Mutations in a minibinder against a Sphingomonadales HIRAN domain-containing protein

The target was a HIRAN domain-containing protein from Sphingomonadales.

Target sequence: MPRELSLAVVGAQYPNKRGPTRAFGIAMCRPGDPIELRPEPKNPADERAVAVFTADNIQIGYITAERAPYIGGIIKAGREVRTIFQAPTQWGAIVRCAFDGASPSLPARRPAAAPADFDDIDQTPPAGWDI

Starting binder sequence: DENLTPEEREEKRAQLKEDLKSAIEFYKEQKEIFIKRVKEAYEEFKKAKDKAEGKKELKRKVWRAYMRFLRKVRRITTFLPEKHFQ

Structure prediction before any mutation:
């Protein structure tokens, strides 16, 4: 079993039932942002489908049909899967998963550095900050 | 862009409206999350046994919530300008 792997997210061109679009959700992501995988066992089109959500609860697509049974099975078995946003693609995104409590890491071909995410937020207010 | 057909201009206008709607909805949700975190931090402060230490912790939590809010909202401006000028 691999320690980490990247998974393709597809279906970003399809609308969400409500709330922000999938393209919007992908645009709000930065490399390393938390991602949630949500199996959909009651999905009438594919009971093994795995939906992909941002930390802001915006769906950005589905794991590919080829990989969804694998990752969904790990989740159903109760094993911990930690997932982060890796990069956008033309029709979706790439996410990075690690298993059994491991933290995923971005591959070496990371896009140009972005500002720190909320996990790296400076906990000390600047001088002059008053409430 | 002046090189667009009338149909292409209407499609871009419709996309702009949808993108703006998504951005407004996202902003409202982030604002509500920020307010909730501030209220929670203040409730914790009211329970603090050491008020000086409690005030320090309140400032840190509100600052953290504020920075999370700003980071999320700033991405809207990156999305909207890029999308509507390409």
């Amino acid at each position: 079993m691999p320690r980490e792997l990247s998974l393709a997210v597809v279906g970003a061109q399809y609308p969400n039932k409500r709330g922000p679009t999938r393209a919007f959700g992908i645009a709000m992501c930065r490399p390393g942002d938390p991602i949630e995988l949500r199996p959909e066992p009651k999905n009438p089109a594919d009971e093994r489908a795995v939906a992909v959500f941002t930390a802001d609860n915006i769906q950005i697509g589905y794991i590919t049909a080829e990989r969804a049974p694998y990752i969904g099975g790990i989740i159903k078995a109760g094993r911990e899967v930690r997932t982060i946003f890796q990069a956008p693609t033309q029709w979706g995104a790439i996410v990075r998963c690690a298993f059994d409590g491991a933290s995923p890491s971005l591959p070496a071909r990371r896009p140009a550095a972005a500002p720190a995410d909320f996990d790296d937020i400076d906990q000390t207010p600047p001088a002059g900050w008053d409430i | 862009d002046e090189n667009l057909t009338p149909e292409e201009r209407e499609e871009k206008r419709a996309q702009l409206k949808e993108d703006l709607k998504s951005a407004i909805e996202f902003y409202k949700e982030q604002k509500e999350i920020f307010i909730k975190r501030v209220k929670e931090a203040y409730e914790e402060f009211k329970k603090a046994k050491d008020k000086a230490e409690g005030k320090k912790e309140l400032k840190r939590k509100v600052w953290r919530a504020y920075m999370r809010f700003l980071r999320k909202v700033r991405r809207i401006t990156t999305f909207l300008p890029e999308k509507h000028f390409q």

All structures and effects on binding described here were computed, and none was measured.

1. The first design changed binder Phe26 to Met in helix 1 and Ile76 to Val in helix 2. Phe26 had rested against target Phe24, Met28, Asp56 and Ile58, whereas Ile76 only grazed Phe24 and Met28. Predicted affinity was far lower than at the start, and no reliable pose emerged. A flexible methionine may have filled this largely hydrophobic patch less well than a ring, although the two mutations were not tested separately.

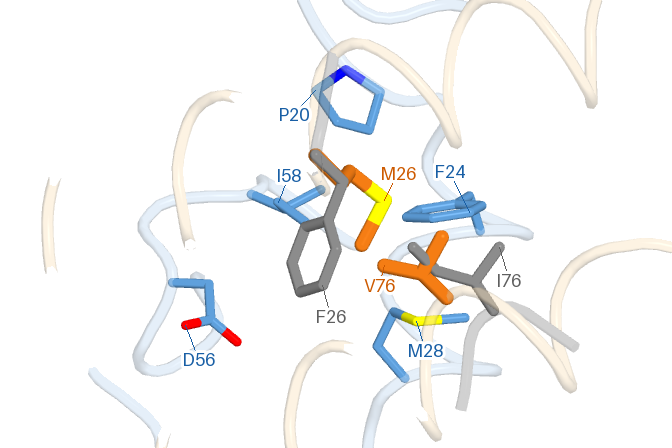
Phe26 to Met and Ile76 to Val overlaid on the earlier pose, with old side chains in gray, new ones in orange, and target Pro20, Phe24, Met28, Asp56 and Ile58 in blue. Throughout, dashed lines are the polar contacts of just the one model drawn; the text counts only contacts that most of the models share.

2. Again from the starting binder, Phe26 was changed to Val and Arg71 to Asn. Arg71, in helix 2, had made only glancing contact with target Arg30, Ala116, Asp117 and Ile121. The pair was predicted to weaken binding greatly, and the binder could not be placed with confidence. Valine was perhaps too short to span target Phe24, Met28 and Ile58, and its branching suits a helix poorly.

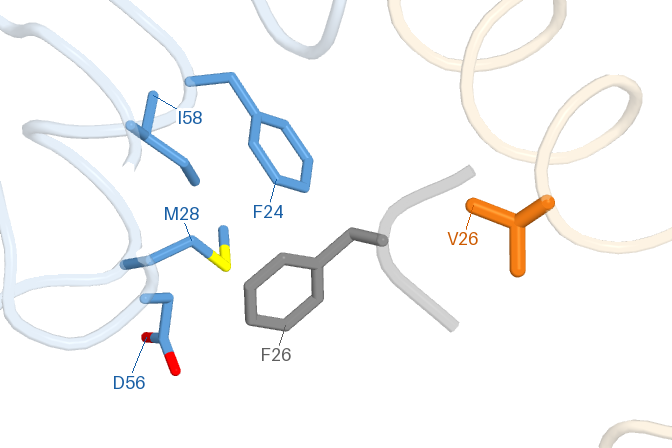
Phe26 to Val overlaid on the earlier pose, with target Phe24, Met28, Asp56 and Ile58.

3. In binder helix 2, Lys72 was changed to Arg and His84 to Tyr. Lys72 had lain against target Asp56 in a salt bridge, while His84 had no lasting target contact. This design was expected to hurt binding badly, and its pose was uncertain. Arginine retains the positive charge, so the original contacts offered no clear explanation.

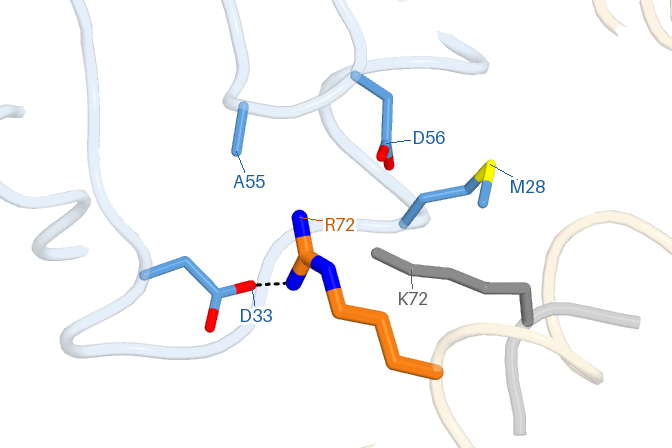
Lys72 to Arg, with target Met28, Asp33, Ala55 and Asp56.

4. The next design changed Arg64 to Lys and Arg68 to Lys, both in binder helix 2. Arg64 had brushed target Ile121 and Gln123, and Arg68 had leaned on target Phe118 and Ile121. Predicted affinity fell far below that of the start, with no dependable pose. Charge was conserved, so the reach or flat guanidinium group of one or both arginines may have mattered.

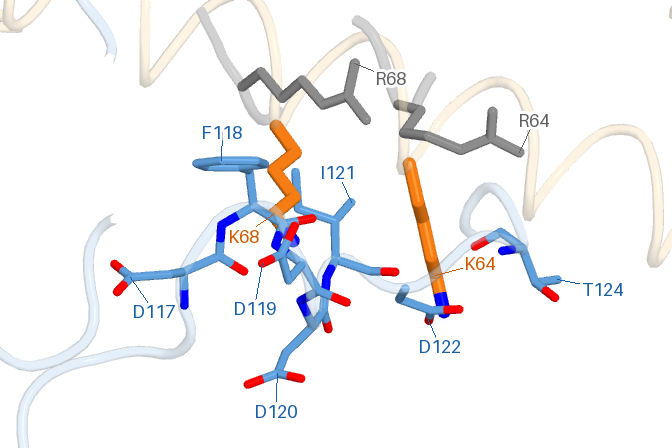
Arg64 to Lys and Arg68 to Lys overlaid on the earlier pose, with target residues including Phe118 and Ile121.

5. Binder Gln15 was changed to Asp and Leu16 to Phe in helix 1, together with Lys49 to Gly in a loop. None had touched the target consistently. The combination was predicted to strengthen binding greatly and was carried forward as the best design so far. The new residues also lacked steady target contacts, but binder Arg71 gained a salt bridge to target Asp119, and binder Lys72 lost its packing against target Asp56 while keeping the salt bridge. The benefit was presumably indirect, perhaps through the loop's conformation or the arrangement of the helices, and could not be assigned to one mutation.

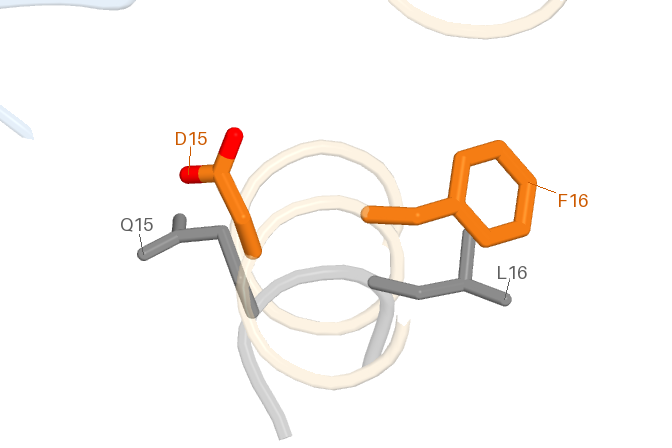
Gln15 to Asp and Leu16 to Phe, with no target residue near enough to be drawn.

6. This design changed binder Glu25 to Gln, Lys72 to Ala and Phe79 to Leu. Glu25, in helix 1, had touched target Gly19 and Pro20; in helix 2, Lys72 had paired with target Asp56, and Phe79 had covered Phe24, Ala27 and Met28 on a target helix. Predicted affinity was far lower than for the best design so far, and the pose was unresolved. Removing the salt bridge and shrinking an aromatic contact were both plausible causes.

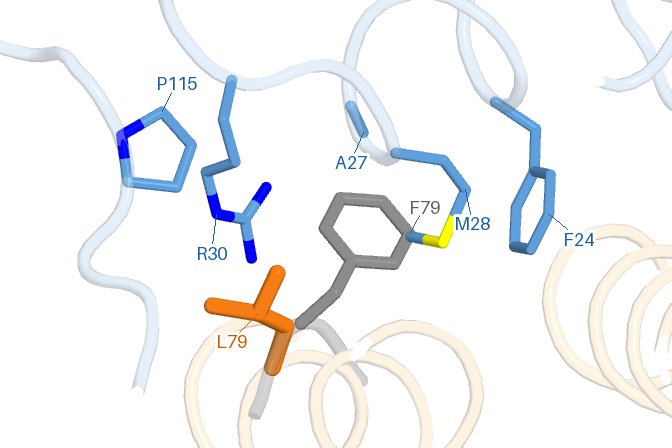
Phe79 to Leu overlaid on the earlier pose, with target Phe24, Ala27, Met28, Arg30 and Pro115.

7. Binder Glu18 was changed to Lys and Arg75 to Lys. Glu18, in helix 1, had touched target Thr21. Arg75, in helix 2, had hydrogen-bonded to the target Met28 backbone, lain against Met28 and the like-charged Arg30, and formed a salt bridge with Asp33. The mutations were expected to hurt binding severely. Lys18 still met Thr21 and Lys75 kept its hold on Met28, but the Arg30 and Asp33 contacts disappeared. Binder Arg68 gained a salt bridge to target Asp56, while binder Met67 left target Ile121. Lysine probably could not engage backbone and carboxylate together as arginine had, though the charge reversal at position 18 may also have contributed.

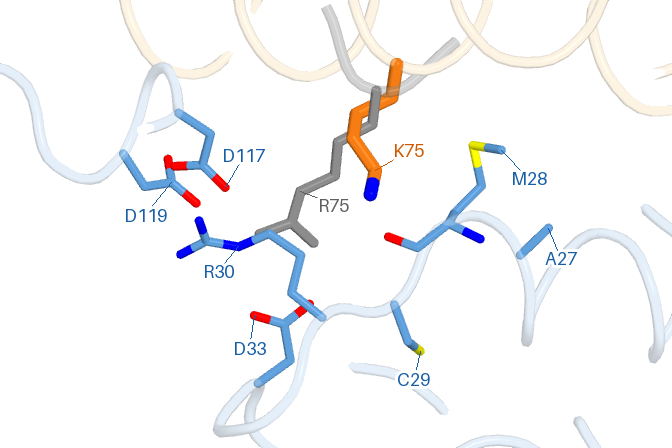
Arg75 to Lys, with target residues including Met28, Arg30 and Asp33.

8. In binder helix 1, Glu18 was changed to Asp and Glu25 to Pro. Both had bordered a target loop, the former at Thr21 and the latter at Gly19 and Pro20. Binding was predicted to be much weaker, and no trustworthy pose was obtained. Proline lacks the amide hydrogen needed within a helix and may have distorted the turn beside binder Phe26.

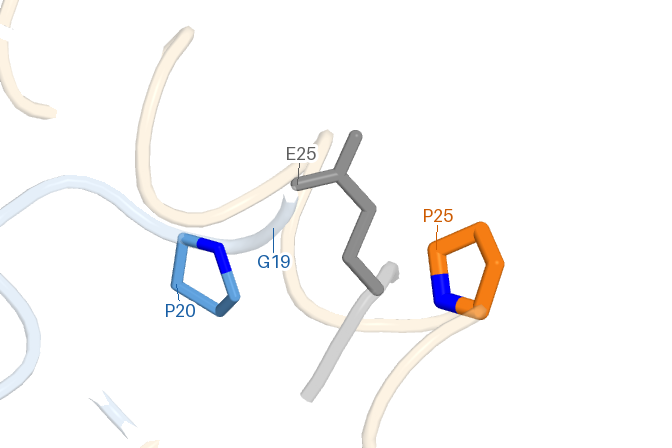
Glu25 to Pro, with target Gly19 and Pro20.

9. Binder Ser22 was changed to Met and Arg64 to His. Ser22, in helix 1, had nestled against target Pro20 and Phe24 and hydrogen-bonded to the Thr21 backbone; Arg64 had scarcely reached target Gln123. Predicted affinity dropped sharply. Met22 touched Pro20 and Thr21 but lost Phe24 and the hydrogen bond, and His64 remained peripheral. Binder Glu18, Ala23 and Glu25 parted from target Thr21, Phe24 and Gly19, respectively, although binder Lys59 gained a hydrogen bond to the target Asp130 backbone. The longer side chain may have pushed helix 1 away from the target loop.

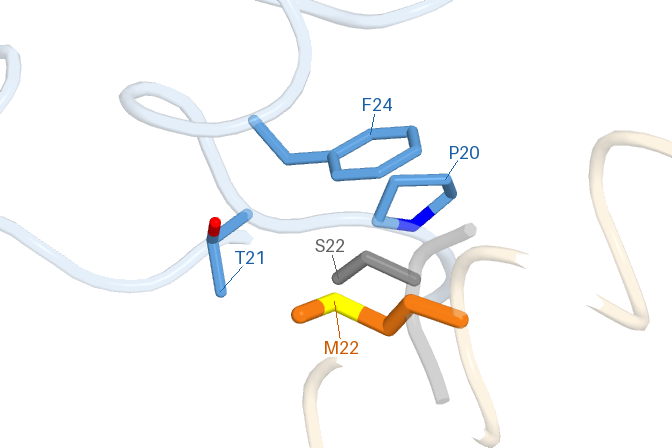
Ser22 to Met, with target Pro20, Thr21 and Phe24.

10. This design changed binder Ala23 to Pro and Phe26 to Ala. Both had met target Phe24 from helix 1, with Phe26 also reaching Met28, Asp56 and Ile58. The mutations were predicted to weaken binding greatly and left the binder's placement uncertain. Disruption of the helix by proline, loss of the aromatic ring, or both could have been responsible.

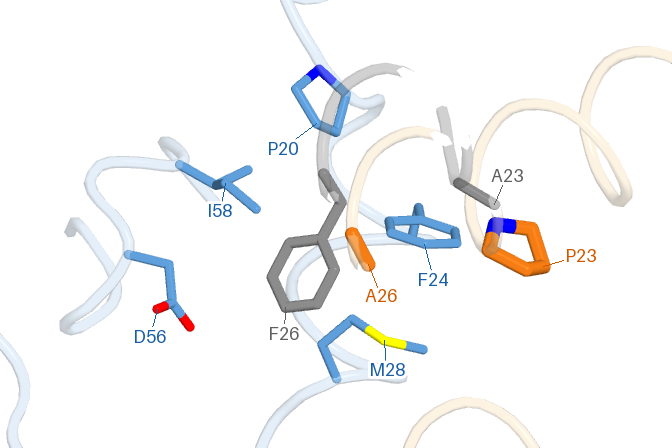
Ala23 to Pro and Phe26 to Ala overlaid on the earlier pose, with target Pro20, Phe24, Met28, Asp56 and Ile58.

11. Binder Ser22, hydrogen-bonded to target Thr21, was changed to Phe, and binder Phe26, seated on the patch around target Met28, to Tyr. Predicted affinity was lower than for the best design so far. The pose shifted: Phe22 lay against target Pro20, Phe24, Met28 and Ile58, while Tyr26 retained only Met28. Binder Asp15 and Asp19 picked up contacts with the target loop around Thr21, and binder Glu18, Ala23 and Glu25 lost contacts. Phe22 seemed to take over part of the role of Phe26, which may have limited the loss.

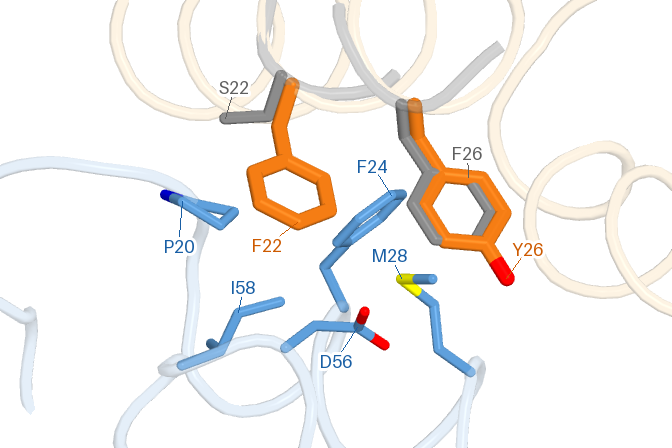
Ser22 to Phe and Phe26 to Tyr, with the old binder overlaid on the new pose beside target Pro20, Phe24, Met28, Asp56 and Ile58.

12. Binder Gln30, in helix 1, was changed to His, and Lys72 to Arg. They had engaged target Asp56 through a hydrogen bond and a salt bridge, respectively. The design was expected to hurt binding considerably. Both interactions survived, and His30 added packing against Asp56, but the pose moved and binder Met67 lost target Ile121. Bulkier groups around Asp56 may have displaced the binder; design 3 also carried Arg72, though neither isolated it.

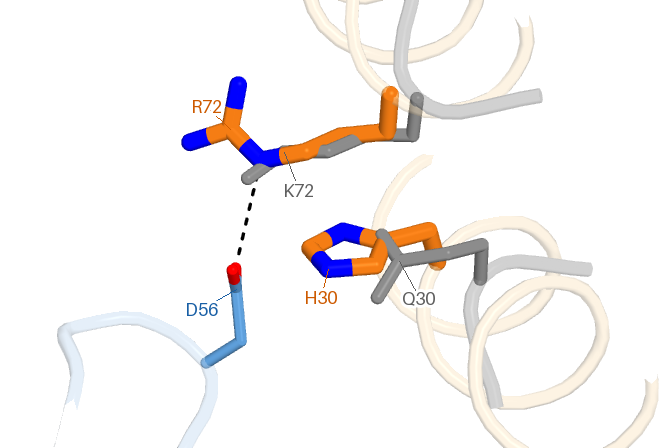
Gln30 to His and Lys72 to Arg, with target Asp56.

13. In binder helix 2, Lys56 was changed to Glu and Arg71 to Asn. Lys56 had no persistent target contact, whereas Arg71 had lain against target Asp119 in a salt bridge. Predicted affinity was higher, and both mutations were retained in the new best design so far. Glu56 made no steady contact either, and Asn71 exchanged the salt bridge for packing against target Phe118. The shorter side chain may have made room for that ring, or the reduced positive charge may have helped. The result also suggested that Val26 was the liability in design 2, although the background differed.

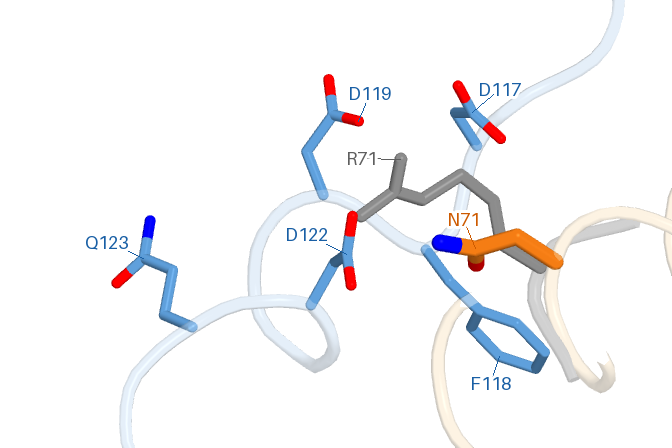
Arg71 to Asn, with target Asp117, Phe118, Asp119, Asp122 and Gln123.

14. Binder Ser22 was changed to Ala, along with Met67 to Ile and Thr78 to Val in helix 2. Ser22 had bonded to the target Thr21 backbone, while Met67 and Thr78 had rested on target Ile121 and Pro115, respectively. Binding was predicted to be far weaker than for design 13. Ala22 still touched target Pro20 and Phe24 but lacked the hydrogen bond, and binder Glu18 and Glu25 lost their loop contacts. Ile67 only skimmed target Phe118 and Asp120, and Val78 had no steady partner. Losses along both helices probably contributed.

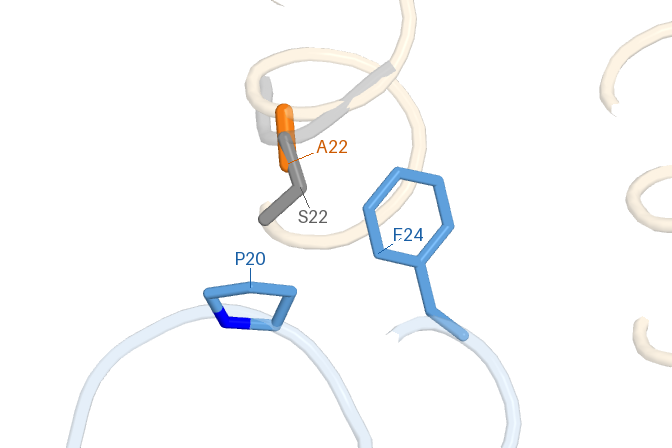
Ser22 to Ala, with the old binder overlaid on the new pose beside target Pro20 and Phe24.

15. This design changed binder Phe26 to Leu, Gln30 to Asp and Tyr66 to Leu. Phe26 had occupied the patch around target Met28, Gln30 had hydrogen-bonded to target Asp56, and Tyr66, in helix 2, had no stable target contact at this stage. Predicted affinity was much lower, with no well-defined pose. Likely causes were loss of the ring at position 26 and repulsion between binder Asp30 and target Asp56.

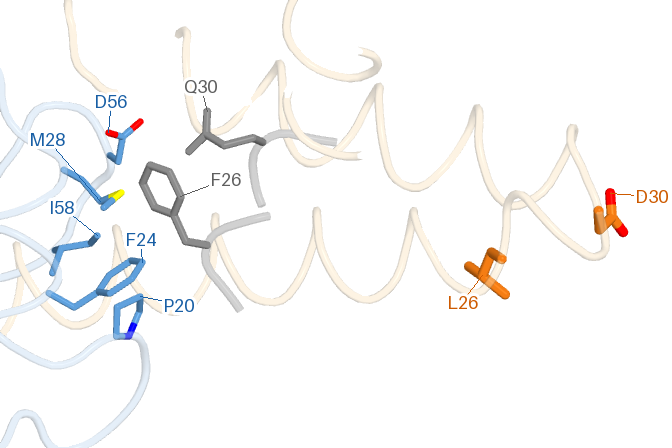
Phe26 to Leu and Gln30 to Asp overlaid on the earlier pose, with target Pro20, Phe24, Met28, Asp56 and Ile58.

16. Binder Asn71 was changed to Tyr and Arg75 to Asn. Asn71 had touched target Phe118, and Arg75 had engaged target Met28 and Arg30 while forming salt bridges with Asp33 and, by now, Asp117. The pair was expected to hurt binding greatly, and the complex could not be modelled reliably. A short, neutral asparagine presumably could not replace those salt bridges, and tyrosine may have crowded Phe118.

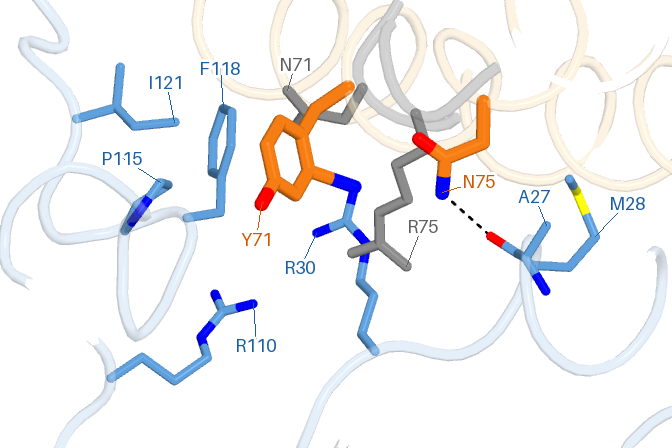
Asn71 to Tyr and Arg75 to Asn, with target residues including Met28, Arg30 and Phe118.

17. In binder helix 1, Asp19 was changed to Leu and Ser22 to Val. Asp19 had lightly touched target Phe24, and Ser22 had fitted against target Pro20, Thr21 and Phe24. Predicted affinity fell steeply, and the pose was in doubt. Like every other replacement for Ser22, valine lacked the hydroxyl that bonded to the Thr21 backbone, a plausible cause, although an effect of Leu19 could not be excluded.

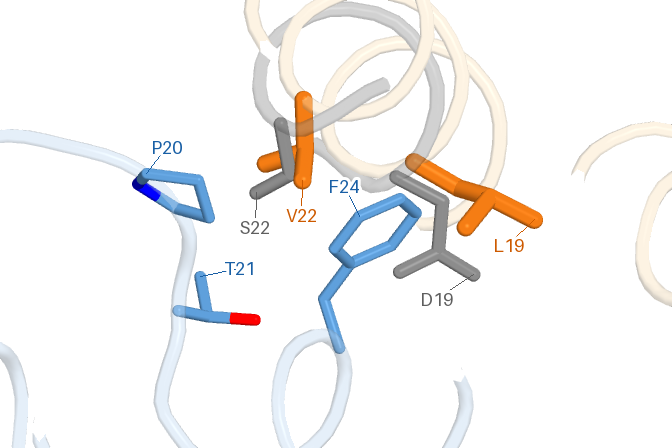
Asp19 to Leu and Ser22 to Val overlaid on the earlier pose, with target Pro20, Thr21 and Phe24.

Design 13 was the best overall, with a confidently modelled interface and a predicted affinity far above that of the start. It carried Gln15 to Asp, Leu16 to Phe, Lys49 to Gly, Lys56 to Glu and Arg71 to Asn.

Final binder sequence: DENLTPEEREEKRADFKEDLKSAIEFYKEQKEIFIKRVKEAYEEFKKAGDKAEGKEELKRKVWRAYMRFLNKVRRITTFLPEKHFQ

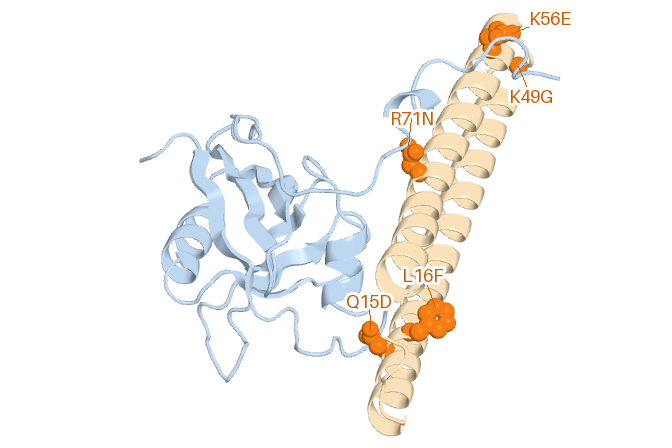
The final complex, with the target in pale blue, the binder in pale orange and side chains that differ from the start as orange spheres.

The predictions favored a binder that covered the target's hydrophobic patch around Phe24 and Met28 with phenylalanines at positions 26 and 79. Around these, they favored a small hydroxyl-bearing Ser22 for the target Thr21 backbone, a neutral Gln30 and a positive Lys72 for target Asp56, and Arg75 for the target Met28 backbone, Asp33 and Asp117. Binder Met67, Asn71 and Thr78 met target Ile121, Phe118 and Pro115, respectively, and binder Trp63, which was never varied, lay against target Pro125, Pro126 and Trp129. Because mutations always came in groups, these preferences remain inferences. The predictions argued against replacing Ser22 or Phe26, putting proline in helix 1, placing an acid beside target Asp56, or treating lysine and arginine as interchangeable. They favored keeping the central contacts intact while varying positions away from the interface and accepting a compact side chain beside target Phe118.